# An antibody Fv at an acidic surface of a HigA antidote protein

One glutamate stood out in this site: projecting from a helix, it met both chains of an antibody Fv. It belonged to the target, a bacterial addiction module antidote protein of the HigA family.

Target sequence: MAHDLIELSTPGEVLKEEFLDPLGITSYALAKAIFVDPPRIASIIKGSRKITADTALRFSRFFGNSAGFWMNMQTRYDLETQEEEKHEDLSKIHLYHTAS

Starting design: VH: EVQLVQSGAEVKKPGESLKISCKGSGYTFTDFGIAWVRQMPGKGLEWMGMIDPYIGLIRYSPSFQGQVTISADKSITTAYLQWSSLKASDTAMYYCARRERKGGIALDYWGQGTLVTVSS VL: DIVMTQTPLSSPVTLGQPASISCRSSQSIVDSDGIIKLSWLQQRPGQPPRLLIYKLSNRFSGVPDRFSGSGAGTDFTLKISRVEAEDVGVYYCMQAFFYPWTFGGGTKVEIK

The predicted pose of the binder on its target:
């Protein structure tokens, strides 16, 4: 069993582990600081709620990184998760080509 | 086998630029971060910063913010540490180390080090 | 920044005898899931550091079971049950909870 097998982090796990925890910021304090309901942040951390454009813009203002950072991370996570979950179904789709 | 192979030793003069590299192999490069660690002659270890090539996150220690640039090129599984203008005080051994992405708790595999000597 | 304070600075030991290295963090390094973000590294003379222990007490792959980590609160200990000649080097604790990540000052283990 290789030690380097790693589960894909959710965007919420990245928020918690790379931003909130290392900066000593609680999810409640973040919610207050960016004027959203605390359940929104809690749900994102649990992985039950996606980061939307609205949330990404608020995170960008608060943390100082781009809104695109958050949106791209969410999009990549969704694509990679769906590709794995739906691999069999997606493998049945053939590349379009024109008759000539 | 996981390997981090660093570029060779450098002898430079103050004011010159430098970019050293750390090439990862034997694992999926984007599943892990890369940290840079300085060891001045006869001294301990200093965390300079890190890059996570999957999420695009770069973090610098405040002591190194603005002094160096950390980057990566995913297409060749390589991380970089770069100075625009070296100082004699930059003389040190520089290590790259792989950071476990989920949980972020350890530097598990280390490069062999790149000795940088800056003298007039 | 979290300060990691190691003692002793130097630990000369007789071959085959135990060694004990202490590390103290200036504040808690336990995350909200209860995970203690402490690692121990070994740097043999002329070599890069290598990981010994992560998450307080977990041995990394290939590390002999004579190395063990323990701790409570902000006080952490690395033990070598029977020091061998290959164990000579400098040992560092490291915290990976707050940015910047920080190392202890190092403890030199040597055979007397």
């Amino acid at each position: 069993m290789a030690h380097d097998l790693i589960e894909l982090s959710t965007p919420g796990e990245v928020l918690k582990e790379e931003f909130l925890d290392p900066l000593g910021i609680t999810s409640y304090a973040l919610a207050k600081a960016i004027f959203v309901d605390p359940p929104r942040i809690a749900s994102i951390i649990k992985g039950s709620r996606k980061i939307t454009a609205d949330t990404a813009l608020r995170f960008s203002r608060f943390f100082g990184n781009s809104a695109g950072f958050w949106m791209n991370m969410q999009t990549r996570y969704d694509l990679e998760t769906q590709e794995e979950e739906k691999h069999e179904d997606l493998s049945k789709i053939h590349l379009y080509h024109t008759a000539s | 086998e996981v390997q981090l192979v660093q570029s060779g030793a450098e002898v430079k003069k103050p004011g010159e630029s430098l970019k050293i590299s750390c090439k990862g192999s034997g694992y999926t490069f984007t599943d892990f971060g890369i940290a840079w660690v300085r060891q001045m002659p006869g001294k301990g270890l200093e965390w300079m910063g890190m890059i996570d090539p999957y999420i695009g996150l770069i973090r610098y220690s405040p002591s190194f913010q603005g002094q160096v640039t950390i980057s990566a090129d995913k297409s060749i599984t390589t991380a970089y540490l770069q100075w625009s203008s070296l100082k004699a005080s930059d003389t040190a051994m520089y290590y790259c180390a792989r950071r476990e992405r989920k949980g972020g708790i350890a530097l598990d595999y280390w490069g062999q080090g790149t000795l940088v000597t800056v003298s007039s | 920044d979290i300060v990691m304070t190691q003692t002793p600075l130097s630990s000369p030991v007789t071959l085959g005898q135990p060694a004990s290295i202490s590390c103290r963090s200036s504040q808690s390094i336990v995350d909200s899931d209860g995970i203690i973000k402490l690692s121990w590294l070994q740097q043999r003379p002329g070599q890069p550091p290598r990981l010994l222990i992560y998450k307080l007490s977990n041995r990394f792959s290939g590390v002999p079971d004579r190395f063990s980590g323990s701790g409570a609160g902000t006080d952490f200990t690395l033990k070598i049950s029977r020091v061998e000649a290959e164990d000579v080097g400098v040992y560092y604790c490291m915290q990976a909870f707050f940015y910047p990540w920080t190392f202890g000052g190092g403890t030199k283990v040597e055979i007397k």

All structures, and all gains or losses in binding, were computed rather than measured. Binder residues carry HC (heavy chain) or LC (light chain) and are numbered sequentially along each chain; unprefixed residues are the target's.

That glutamate, E18, initially paired with HC R99 and hydrogen-bonded to LC Y99, while HC I55 rested on V14, F69 and M73. Each candidate was made from the best design so far, called the parent.

## The heavy-chain loops and the helix around E18

HC F32L with HC G103Y was a predicted winner for binding and became the parent. In CDR-H1, leucine gave up the phenylalanine's packing on D4 and I6; in CDR-H3, tyrosine lost the glycine's backbone hydrogen bond to E17. Neither held a lasting contact, but the binder shifted, bringing HC D31 against L8 and HC R101 to S9. The benefit may have come from this repositioning.

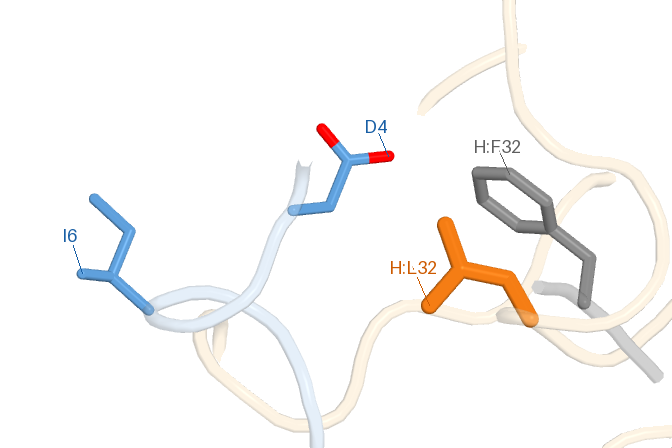
HC F32L near D4 and I6, with the old side chain gray, the new one orange and target residues blue. The close-ups each come from a single predicted structure, whose polar contacts are dashed; the text follows the consensus of the predictions, so the two can differ.

With HC R99K introduced, predicted affinity held steady, and the parent was kept. Lysine reproduced the arginine's salt bridge to E18, suggesting that positive charge mattered more here than side-chain shape.

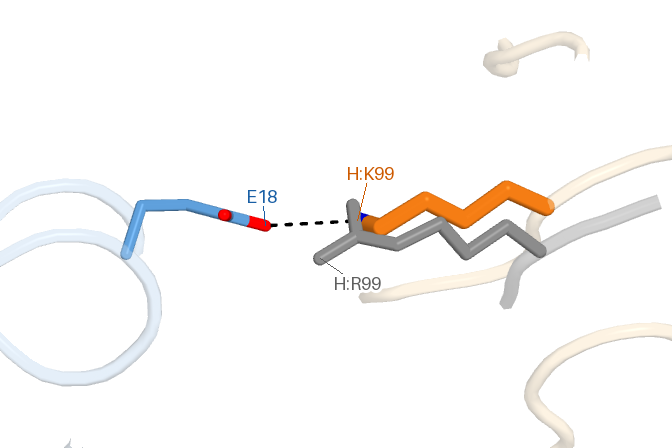
HC R99K beside target E18.

For HC I105R with LC D31N, the computed verdict was an impaired binder. Where isoleucine had only grazed E17 and E18, arginine formed salt bridges with both. In CDR-L1, however, asparagine lost the aspartate's bridge to K16. That loss, or the cost of accommodating arginine, may have outweighed the new pairing.

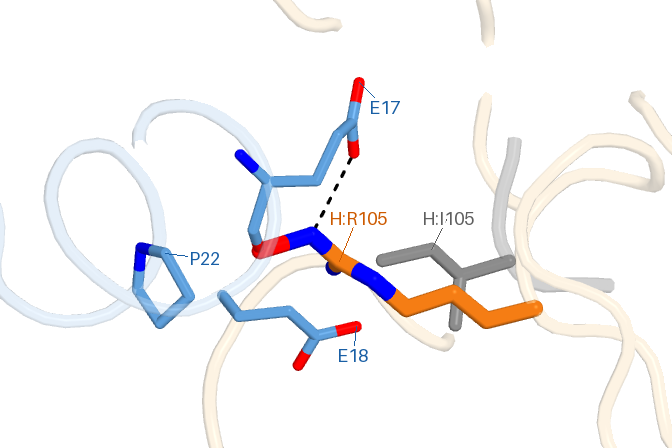
HC I105R with target E17, E18 and P22.

HC R101Y with LC S32Y was a heavy loser in predicted binding. The arginine had hydrogen-bonded to S9 and paired with E18, whereas the serine scarcely reached K16. The candidate could not be placed reliably on the target, so its contacts offered no explanation.

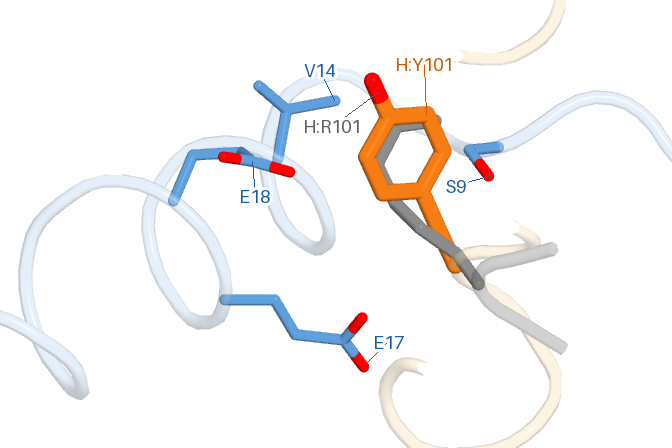
HC R101Y with target S9, V14, E17 and E18.

With HC E100R, modelled affinity rose, and the mutation was carried forward. Both side chains merely brushed E7, although HC K102 regained an earlier salt bridge to E13. Replacing a negative charge with a positive one probably suited CDR-H3 to this acidic surface.

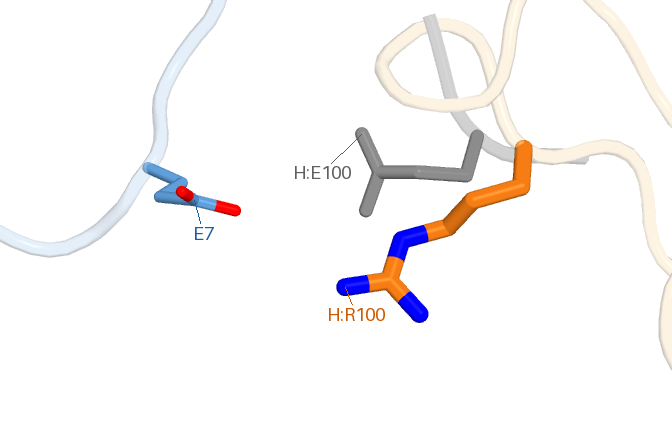
HC E100R beside target E7.

## CDR-H2 and CDR-L3 at E18 and P22

The candidate bearing HC R59H and LC Y99K was predicted to be severely impaired. The arginine had hydrogen-bonded to the E18 backbone, and the tyrosine had lain against P22, their backbones hydrogen-bonded. Both replacements engaged E18 instead, and the pose shifted. Fresh polar contacts apparently could not replace the original fit.

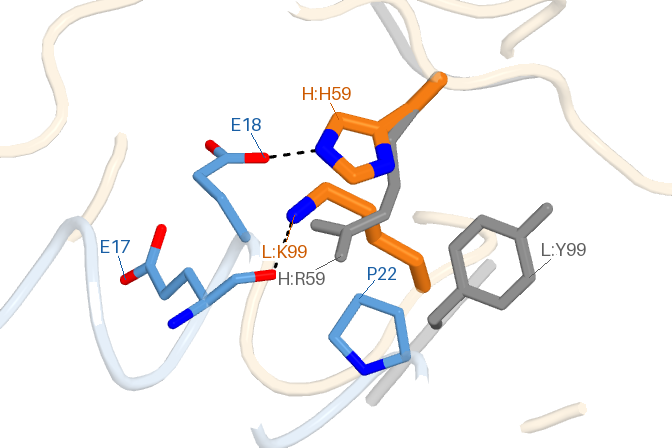
HC R59H and LC Y99K near target E17, E18 and P22, with the old binder laid onto the new pose.

HC Y103D with LC Y99E came out a loser for predicted binding. Neither residue at HC 103 had a settled contact. The new glutamate still touched P22 but lost the backbone hydrogen bond and sat near E18, where repulsion was a plausible cost.

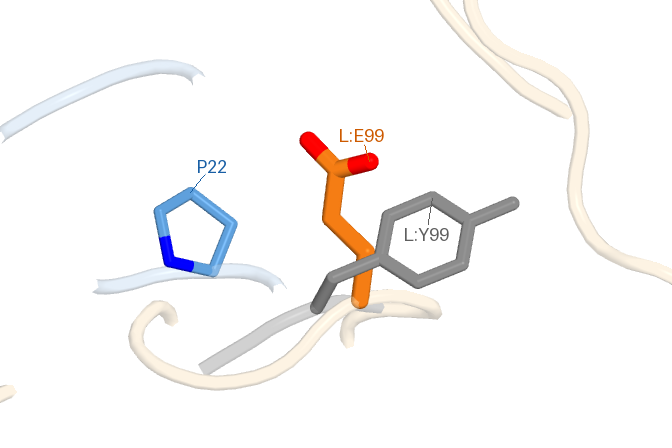
LC Y99E beside target P22.

## CDR-H1 and CDR-H2 near L8 and R76

Once HC D31Y and HC L32F were introduced, predicted affinity rose, and both passed into the parent. Tyrosine traded the aspartate's salt bridge with R76 for packing on D4, L5, L8 and E80, plus a hydrogen bond to E80. The restored phenylalanine met E7, and HC T28 engaged D4. The broader contact surface probably helped, though neither mutation was tested alone.

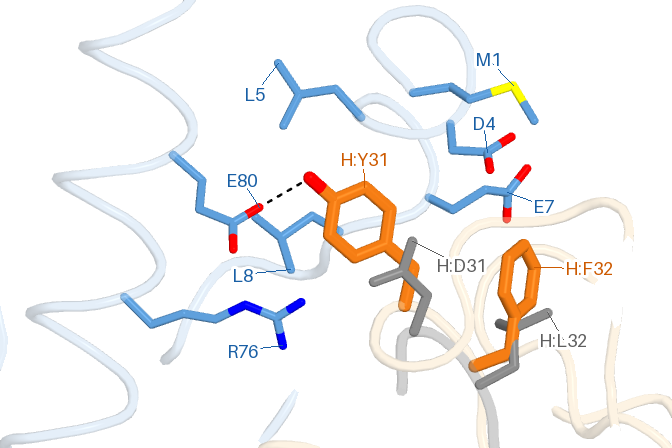
HC D31Y and HC L32F with target D4, L5, E7, L8, R76 and E80.

For HC Y54Q, the computed verdict was an equivalent binder, and the parent stood. Glutamine exchanged the ring's packing on R76 for contact with L8 and hydrogen bonds to S9 and R76, apparently an even trade.

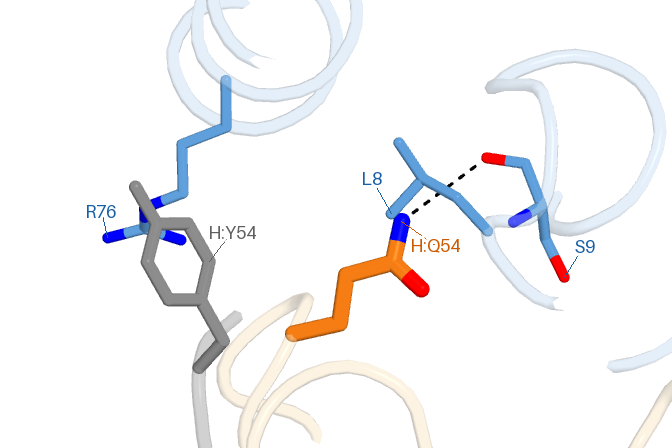
HC Y54Q with target L8, S9 and R76.

## The arginines facing E18

HC R59V lost heavily in predicted binding. Valine, short and nonpolar, could not reproduce the hydrogen bond to the E18 backbone. LC Y99 and LC W101 also lost contacts with P22, suggesting that the arginine helped seat the neighbouring light chain.

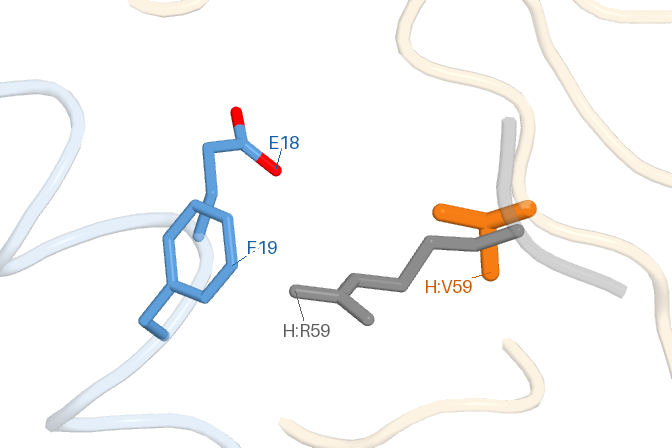
HC R59V with target E18 and F19.

With HC R101I in place, modelled affinity fell. Isoleucine preserved the packing against S9, E17 and E18, but not the hydrogen bond to S9 or the salt bridge to E18. Filling the space seemed to be only part of the arginine's role.

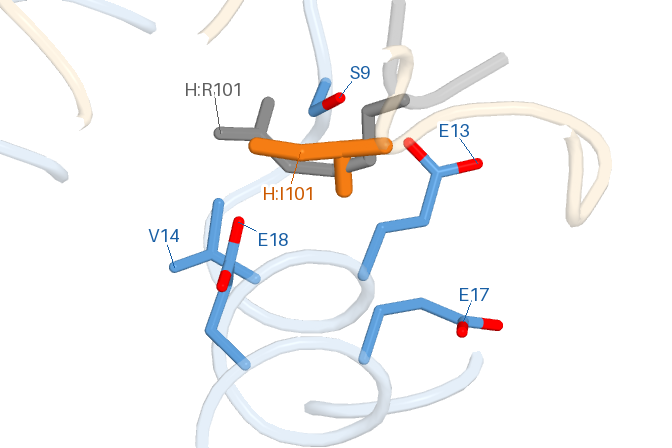
HC R101I with target S9, E13, V14, E17 and E18.

HC Y31D with HC R101N was judged, in the prediction, a greatly impaired binder. Aspartate kept none of the tyrosine's contacts, and asparagine only skimmed E17, leaving S9 and E18. Both shorter side chains withdrew from the target, so either could have contributed.

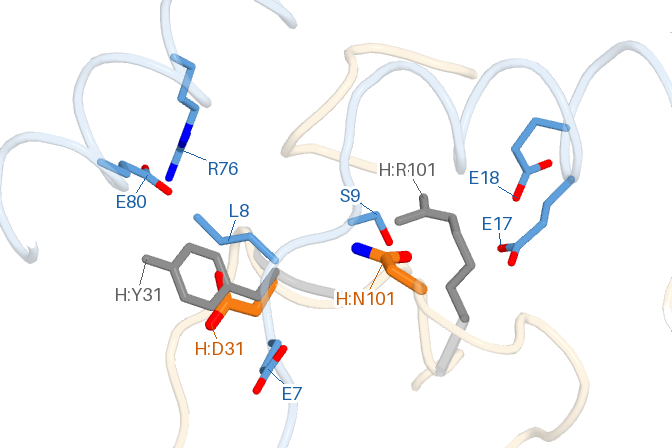
HC Y31D and HC R101N with target L8, S9, E17, E18 and E80.

## CDR-H1 at the amino terminus, CDR-L1 at E17

HC Y31H with LC K37Y was a predicted loser by a wide margin. Histidine retained contact with D4 and L8 and the hydrogen bond to E80, but no longer packed against L5 or E80. The light-chain tyrosine replaced a salt bridge to E17 with hydrogen bonds to K16 and E17. The smaller ring and the lost charge were both plausible costs.

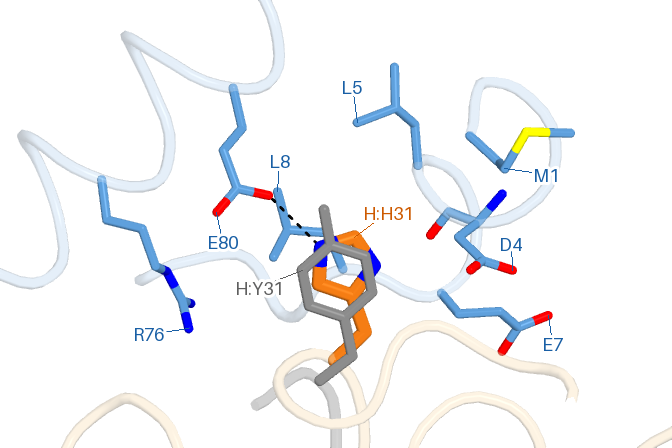
HC Y31H with target D4, L5, L8 and E80.

With HC Y31V and LC K37H introduced, computed affinity fell sharply. Neither replacement maintained a contact, so the tyrosine's packing and the lysine's bridge to E17 vanished together, and the binder shifted. Their separate effects remained unresolved.

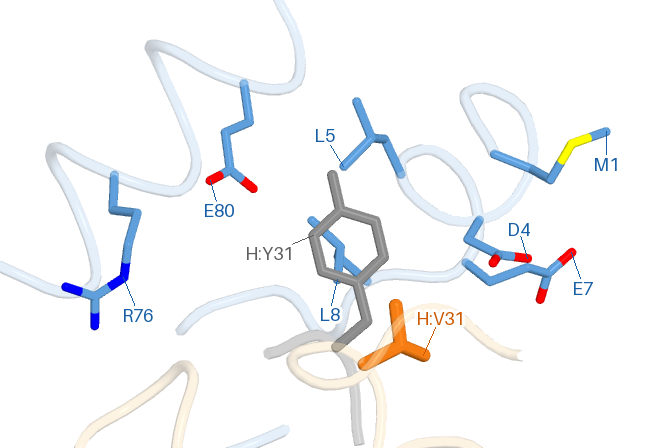
HC Y31V with target D4, L5, L8 and E80.

The HC T28N candidate was predicted to be an equivalent binder and was not adopted. Asparagine kept the packing and backbone hydrogen bond at D4. The threonine's additional hydrogen bonds, to M1 and D4, therefore appeared dispensable.

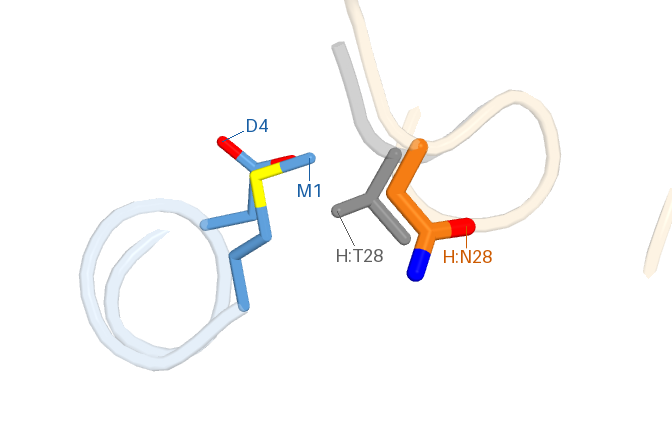
HC T28N with target M1 and D4.

## The loops facing E7, P22 and R76

HC R100G with LC Y99F ranked as a heavy loser for predicted binding. In this parent the arginine formed a salt bridge with E7, which glycine removed, perhaps also loosening the loop. Phenylalanine lacked only the tyrosine's hydroxyl, yet lost the backbone hydrogen bond and most of the contact with P22.

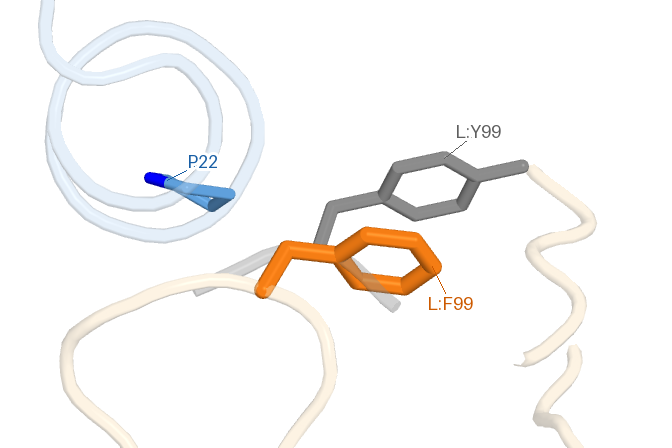
LC Y99F beside target P22.

With HC T30E and HC K102F, modelled affinity dropped steeply. Glutamate turned the threonine's hydrogen bond with R76 into a salt bridge but approached the like-charged E80. Phenylalanine kept the lysine's packing on E7 and forfeited its bridge to E13. Both mutations made the binder less positive, probably a poor match for this surface.

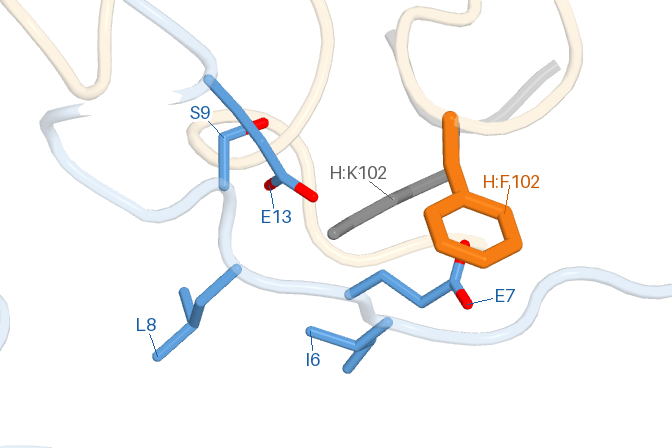
HC K102F with target I6, E7, L8, S9 and E13.

## The interface as a whole

The best design was the candidate that introduced HC D31Y and HC L32F. It differed from the start by HC D31Y, HC E100R and HC G103Y, and its predicted binding was far better.

Final design: VH: EVQLVQSGAEVKKPGESLKISCKGSGYTFTYFGIAWVRQMPGKGLEWMGMIDPYIGLIRYSPSFQGQVTISADKSITTAYLQWSSLKASDTAMYYCARRRRKYGIALDYWGQGTLVTVSS VL: DIVMTQTPLSSPVTLGQPASISCRSSQSIVDSDGIIKLSWLQQRPGQPPRLLIYKLSNRFSGVPDRFSGSGAGTDFTLKISRVEAEDVGVYYCMQAFFYPWTFGGGTKVEIK

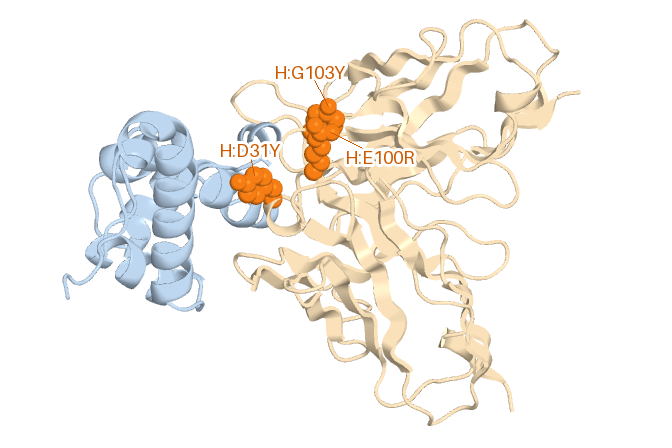
The final complex, with the target pale blue, the binder pale orange and side chains differing from the start as orange spheres.

The predictions favored positive side chains facing the target's glutamates: arginine at HC 59 for the E18 backbone, arginine at HC 101 for S9 and E18, arginine or lysine at HC 99, and arginine at HC 100 near E7. On the less direct evidence of paired mutations, they also favored lysines at HC 102 and LC 37, tyrosine at HC 31 beside HC F32, and tyrosine at LC 99 against P22. HC I55 and HC L57 covered the hydrophobic patch around F69 but were never varied, while HC 28 and HC 54 tolerated asparagine and glutamine respectively.

The predictions disfavored candidates that stripped away those positive charges, shrank the tyrosine at HC 31, or put glutamate at LC 99 or HC 30, close to the target's own acids. A new salt bridge was no assurance of better predicted binding when established contacts were lost with it.